A lysine just past a glycine-rich loop placed a positive charge in the binding site of adenosylcobinamide kinase, a bacterial enzyme of vitamin B12 synthesis. A 67-residue helical minibinder was modelled against that site. All structures and effects described here were computed, and none was confirmed by experiment.

Target sequence: MDGAAGSGRRLVFVLGGARSGKSAFAQRLCESLAGGGLYLATARALDDEMRERIRRHRSSRSERWTTVEEPLRVVEVLEETDAPVVLLDCLTLWLSNLLGAGLDDRAAAGEAERLVRLFGDDAAAHGPPQTVVAVSNEVGLGIVPENALARRFRDLAGSVNRTVAAAAHEVHFIAAGLPVRLK

Starting binder: MLTPEDRRLERRIERSLRREGVSGDSGMSADDLAAAQYEALAAVLRENDSPRAFRILQRAFDRLLSQ

Co-folded model of the target and the binder:
């Protein structure tokens, strides 16, 4: 479908508070789209034992799902995979990883801009169809933290969530296990 | 090497993360871990903690997950 008004890549954004059920919703959505795909975890894997624990958490859901643990180079993984569906879990931890690796706020936001550019018009011309379901925490609805660094992270996370939501084809907000379609 | 103050901050962060259930066998998803990290950042850092606190946070996080 070259020349369509959108890219061949499709972005679905799933947002919600801690323990809202957003991960379970995102997984059900991914499973409804394909019988297999890529689970892209932004959790830091420290050793084989930790990687196996992450794999076990996801492997009970589908035998045809491949897990990749990548705390930093999310855009590169998405550029290289030919998986028809990717569950990206999660943007919030990815931002924390980027800051922990030494990126300042502008550079971390720049990585989110790189991510959303994959779903722009030109990106679709050269790749197979792909749906990415990205999960993120809504940290902005809680009590404002007392320390400046946490407030800074809260503001950055909100800005990144806004950037991703603007680029997404679908946005779902999960409250108490129930999805609300926002886009 | 971490300074003595950095080690005190690391211990405070570790206590917060343990309270949220973070461990080497917790079975937490990346999304769950992100929520735990934000709670530690919001709850245990003081007004004058330095920007390197993210590195100390990551170090504490990695240590707990490796246990």
């Amino acid at each position: 479908m070259d020349g369509a008004a959108g890219s061949g890549r499709r972005l679905v954004f799933v947002l919600g508070g801690a323990r809202s059920g957003k991960s379970a919703f995102a997984q059900r959505l991914c499973e409804s789209l394909a019988g297999g795909g890529l689970y892209l975890a932004t959790a830091r894997a420290l050793d084989d034992e930790m990687r196996e624990r992450i794999r076990r958490h996801r492997s009970s859901r589908s035998e045809r799902w491949t897990t990749v643990e990548e705390p930093l180079r999310v855009v590169e993984v998405l550029e290289e995979t030919d998986a028809p569906v990717v569950l990206l879990d999660c943007l919030t931890l990815w931002l924390s990883n980027l800051l922990g690796a030494g990126l300042d706020d502008r550079a971390a936001a720049g990585e989110a801009e790189r991510l959303v550019r994959l779903f722009g018009d030109d990106a679709a011309a050269h790749g197979p169809p792909q749906t990415v379901v990205a999960v993120s925490n809504e940290v902005g609805l809680g009590i404002v933290p007392e320390n400046a660094l946490a407030r800074r992270f809260r503001d950055l996370a909100g800005s990144v969530n806004r950037t991703v939501a603007a680029a997404a084809h679908e946005v779902h907000f999960i409250a108490a296990g129930l999805p609300v379609r926002l886009k | 090497m971490l300074t003595p103050e950095d080690r005190r901050l690391e211990r405070r962060i570790e206590r917060s993360l343990r309270r949220e259930g973070v461990s080497g066998d917790s079975g937490m998803s990346a999304d769950d871990l992100a929520a735990a990290q934000y709670e530690a950042l919001a709850a245990v850092l003081r007004e004058n903690d330095s920007p390197r606190a993210f590195r100390i946070l990551q170090r504490a996080f990695d240590r707990l997950l490796s246990q």

The lysine, target K22, paired with D31 in the binder's second helix. That helix continued toward target L149 and F153, with the third helix lying alongside. Each candidate added binder mutations to the incumbent, the best design so far.

The first candidate was L41I/S66K. Binder L41 had rested on target L149, A150 and F153, while S66 grazed target L46. The candidate was predicted to bind less avidly than the incumbent. K66 settled against L46, but I41 lost L149, perhaps because a side chain branched near the backbone fitted this surface less well.

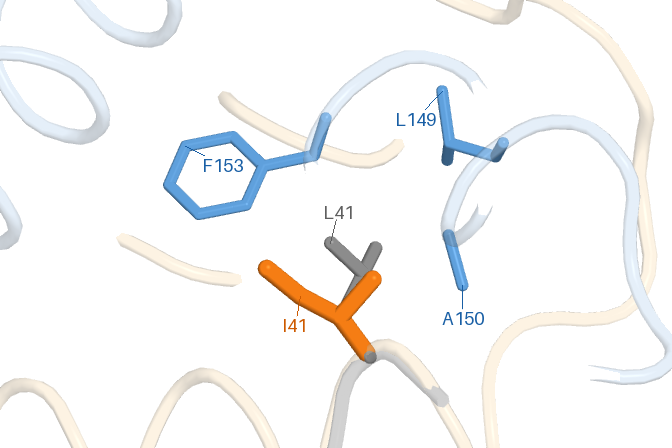
L41I beside target L149, A150 and F153, with the old side chain gray, the new one orange and target residues blue. Only one of the repeated predictions is pictured each time, with dashes for its possible hydrogen bonds; the text goes by what most predictions agree on, which may be fewer bonds.

F54D/R55Y replaced a third-helix phenylalanine nestled against target L99, L149 and F153, and an arginine that brushed target G100. It underperformed the incumbent by a wide margin in the prediction. No reliable complex emerged. Burying a carboxylate among hydrophobic residues was a plausible cost, though Y55 may have contributed.

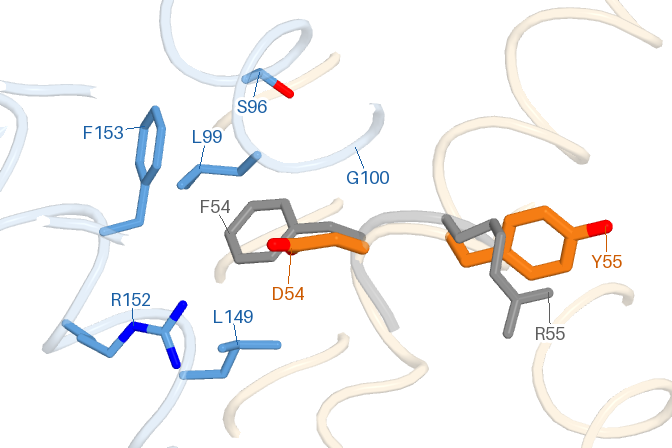
F54D/R55Y laid onto the incumbent's pose, near target L99, G100, L149 and F153.

R55Q/L65W changed two third-helix residues at the fringe, where R55 skimmed target G100 and L65 skimmed target M50. The computed outcome was a steep decline in binding. The binder could not be placed with confidence, which such faint original contacts did not explain.

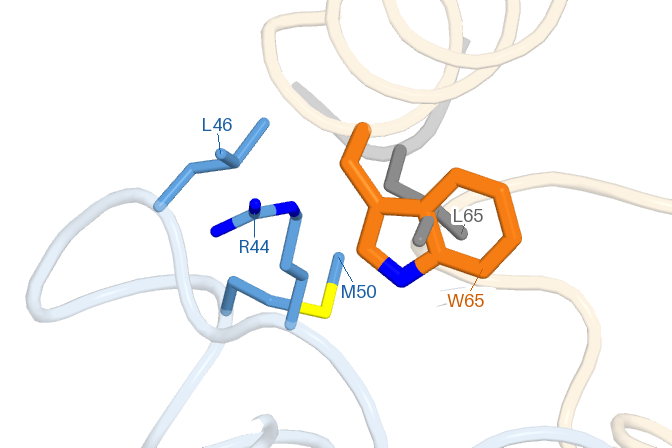
L65W overlaid on the incumbent's pose, with target R44, L46 and M50.

D31N/L65M altered L65 again and neutralized the aspartate. Besides its salt bridge to target K22, binder D31 had hydrogen-bonded to target S23 and N137 and lain against C90 and V135, close to the like-charged D89. Predicted binding was worse. M65 reached M50, but N31 gave up the salt bridge and the S23 bond. Pairing with the lysine probably mattered more than escaping repulsion from D89.

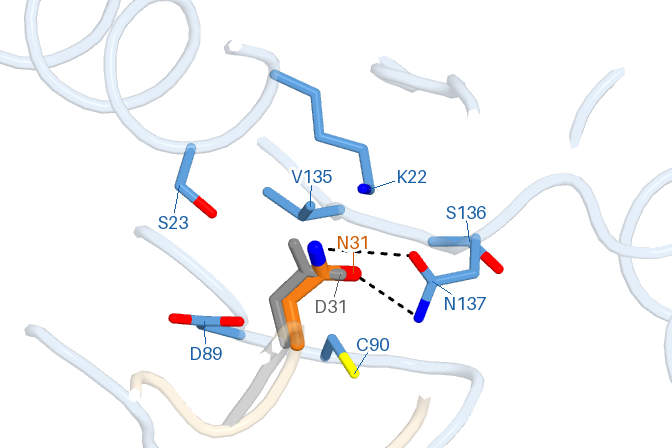
D31N among target K22, S23, D89 and N137.

G27F/P51L put hydrophobic side chains at two binder loop positions that had no steady partners. The candidate was expected to bind less avidly than the incumbent. F27 met target I54 and H57, and L51 met target L99, but binder Q58 lost its hydrogen bond to target S96. The glycine and proline may have supported loop shapes worth more than the added contacts.

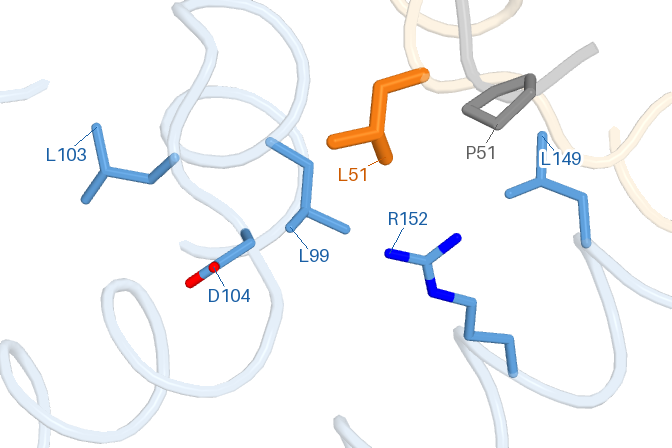
P51L near target L99, L149 and R152.

E20W/L41T removed a first-helix salt bridge to target R19, along with the leucine lying on target L149, A150 and F153. In the model it underperformed the incumbent. W20 only brushed R19, and the smaller, more polar T41 no longer reached F153. Either loss could have been responsible.

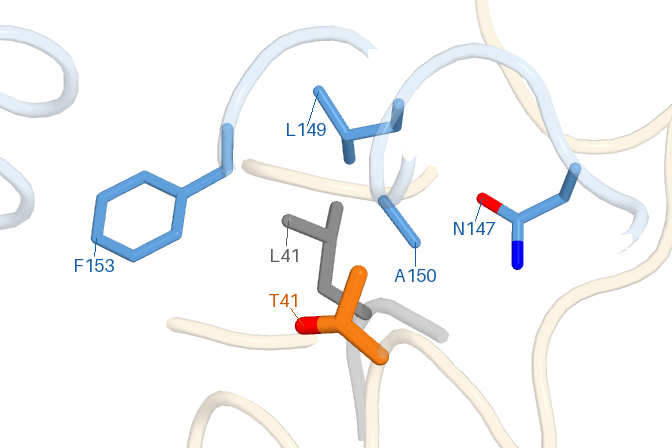
L41T beside target N147, L149, A150 and F153.

G24P/L45N changed the loops on either side of the second helix. Binder G24 had grazed target M50, and L45 had made a backbone hydrogen bond to target N147. The predicted outcome was an improvement, and both mutations were carried forward. The new residues hardly touched the target, but their surroundings shifted. Binder V44 took over the N147 bond, E47 bonded to the backbone of target A148, and Y38 reached target R154, while L41 left F153. The gain probably came from better-seated loops, though neither mutation was tried alone.

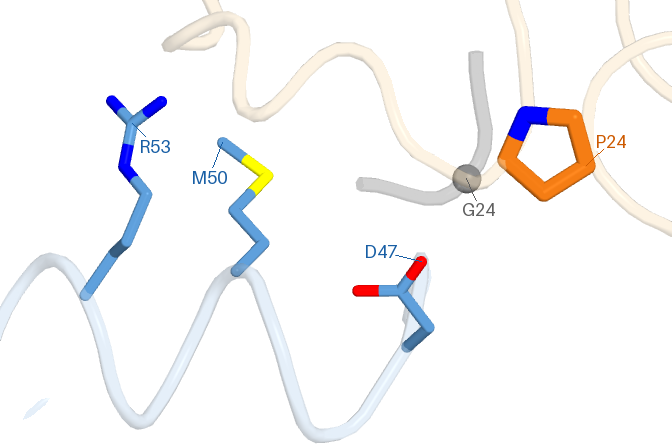
G24P near target D47, M50 and R53.

D32E/Q37R lengthened two second-helix residues. D32 had no consistent partner, whereas Q37 hydrogen-bonded to target S96. Modelled binding was much worse, and no dependable pose was found. A long, charged arginine may have been hard to accommodate where a neutral amide had met the serine.

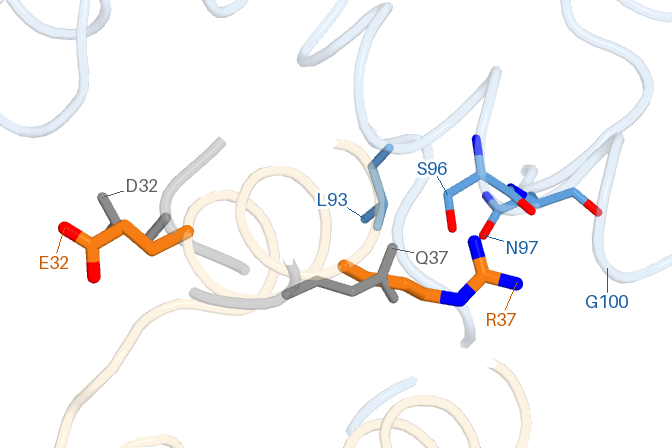
D32E/Q37R laid onto the incumbent's pose, with target L93, S96 and N97.

M28L/F54M exchanged a loop methionine without stable contacts and the phenylalanine, which now lay against target L99, L149, R152 and F153. The candidate was predicted to bind less avidly than the incumbent. L28 found no partner. M54 kept L99 and L149 and added S96, but lost R152 and F153, and binder E47 let go of target A148. A flexible chain apparently covered this patch less well than a ring.

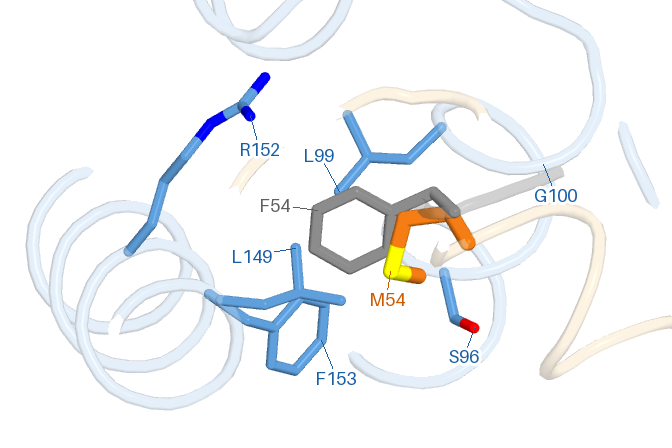
F54M among target S96, L99, L149, R152 and F153.

S29M/L41W enlarged a loop serine that skimmed target Y39 and D89, and the leucine on target L149 and A150. It fell short of the incumbent in the prediction. M29 leaned on Y39 and W41 kept the leucine's partners, but binder E47 lost its salt bridge to target R151. The indole's bulk may have disturbed the adjoining loop.

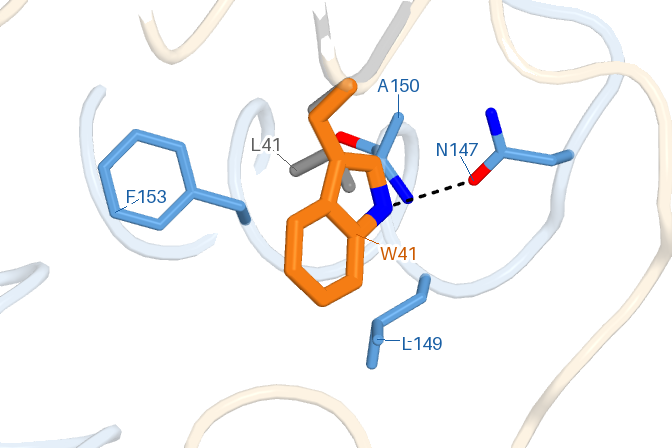
L41W beside target N147, L149, A150 and F153.

Y38R/L65A replaced a second-helix tyrosine seated on target V139, F153 and R154, and a leucine that now grazed target L46. The computed result was a large decline, with no trustworthy pose. Arginine would have brought charge onto a largely hydrophobic surface and close to R154, making it the likelier cause.

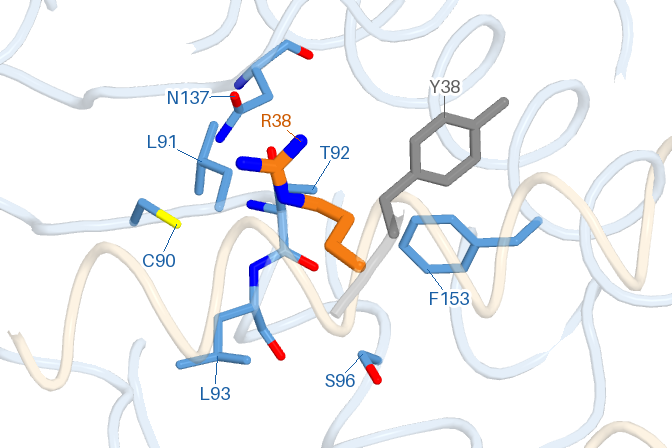
Y38R overlaid on the incumbent's pose, with target T92, L93, N137 and F153.

E47Q/F54L changed the loop glutamate that held target R151 and A148, and the ring on target L99, L149, R152 and F153. Binding was predicted to be worse. Q47 made no lasting contact, and L54 retained only L99. Binder D49 picked up the A148 bond, but this apparently did not make up for the missing charge and ring.

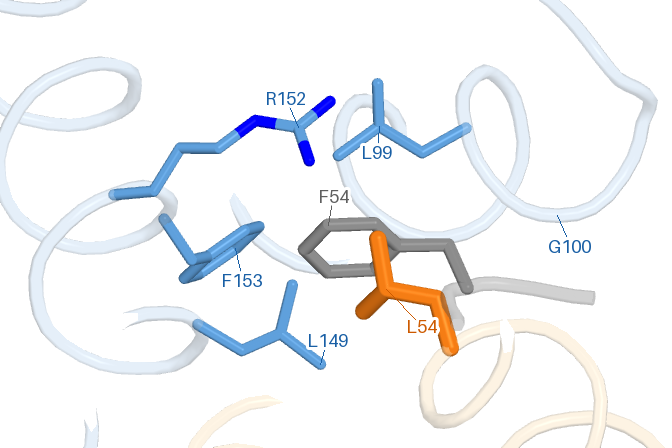
F54L among target L99, L149, R152 and F153.

L33K/A53V altered a second-helix leucine that brushed target A43 and L93, and a third-helix alanine against target L149. The candidate was expected to bind far less avidly than the incumbent. Both new residues kept the same neighbors, but binder E47 lost target R151, F54 lost target R152, and Q58 slipped off target G100. Valine may have crowded a tight junction, or lysine may have suited its nonpolar surroundings poorly.

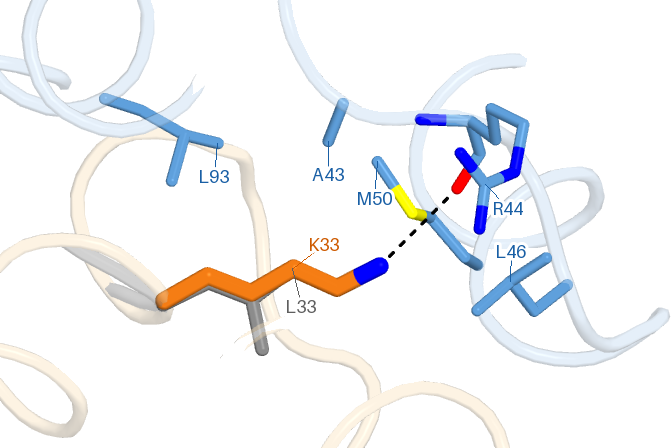
L33K near target A43, R44 and L93.

D25L/Q58I removed a loop aspartate near the like-charged target E49, and a third-helix glutamine that bonded to target S96 and lay on G100. In the model it underperformed the incumbent. L25 only skimmed target R53, and I58 made glancing contacts with no hydrogen bond. Losing that bond probably outweighed any relief of repulsion.

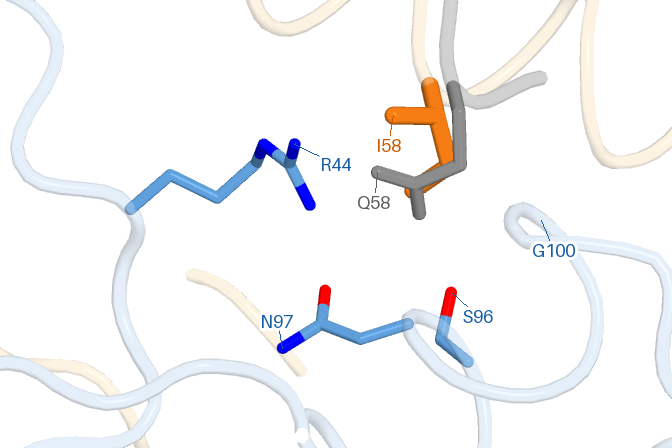
Q58I beside target R44, S96, N97 and G100.

A30P/L33Y changed the start of the second helix, where A30 rested on target D89 and L33 grazed target A43 and L93. The predicted outcome was an improvement, and both mutations were kept. P30 extended its contacts to target A41, A43 and L46, and Y33 sat firmly on A43 and L93. In the preceding binder loop, the backbones of S26 and G27 bonded to target D47 and S29 met target M50, although D31 lost its bond to target S23. Proline is well tolerated in a helix's first turn, and together the two rings probably filled the space better.

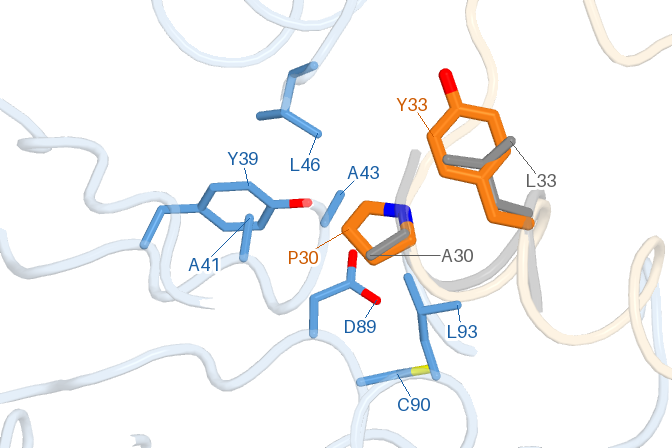
A30P/L33Y among target A41, A43, L46, D89 and L93.

The best design overall carried G24P/A30P/L33Y/L45N. It was predicted to bind far better than the starting binder, with a confidently modelled interface.

Final binder: MLTPEDRRLERRIERSLRREGVSPDSGMSPDDYAAAQYEALAAVNRENDSPRAFRILQRAFDRLLSQ

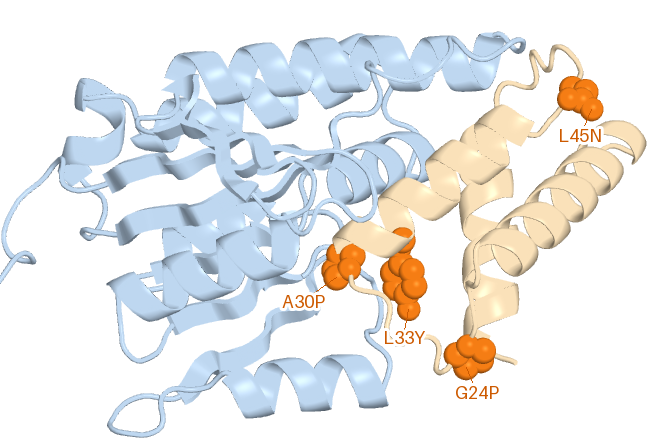
The final complex, with the target pale blue, the binder pale orange and side chains differing from the start as orange spheres.

Because mutations came in pairs, preferences at single positions remained inferences. At the core, the predictions favored binder D31 against target K22, aromatic Y38 and F54 around target F153, and a leucine at binder position 41 on target L149 and A150. Around that core they favored neutral hydrogen-bonding Q37 and Q58 at target S96, acidic E47 at target R151, and a small A53 against target L149. They also favored P30 with Y33 over target A43 and L93, and P24 with N45 in the flanking loops. The changes to avoid, by these predictions, were placing charge on the hydrophobic patches, removing the rings at binder positions 38 and 54, neutralizing the paired acids, and adding bulk at the expense of existing polar contacts.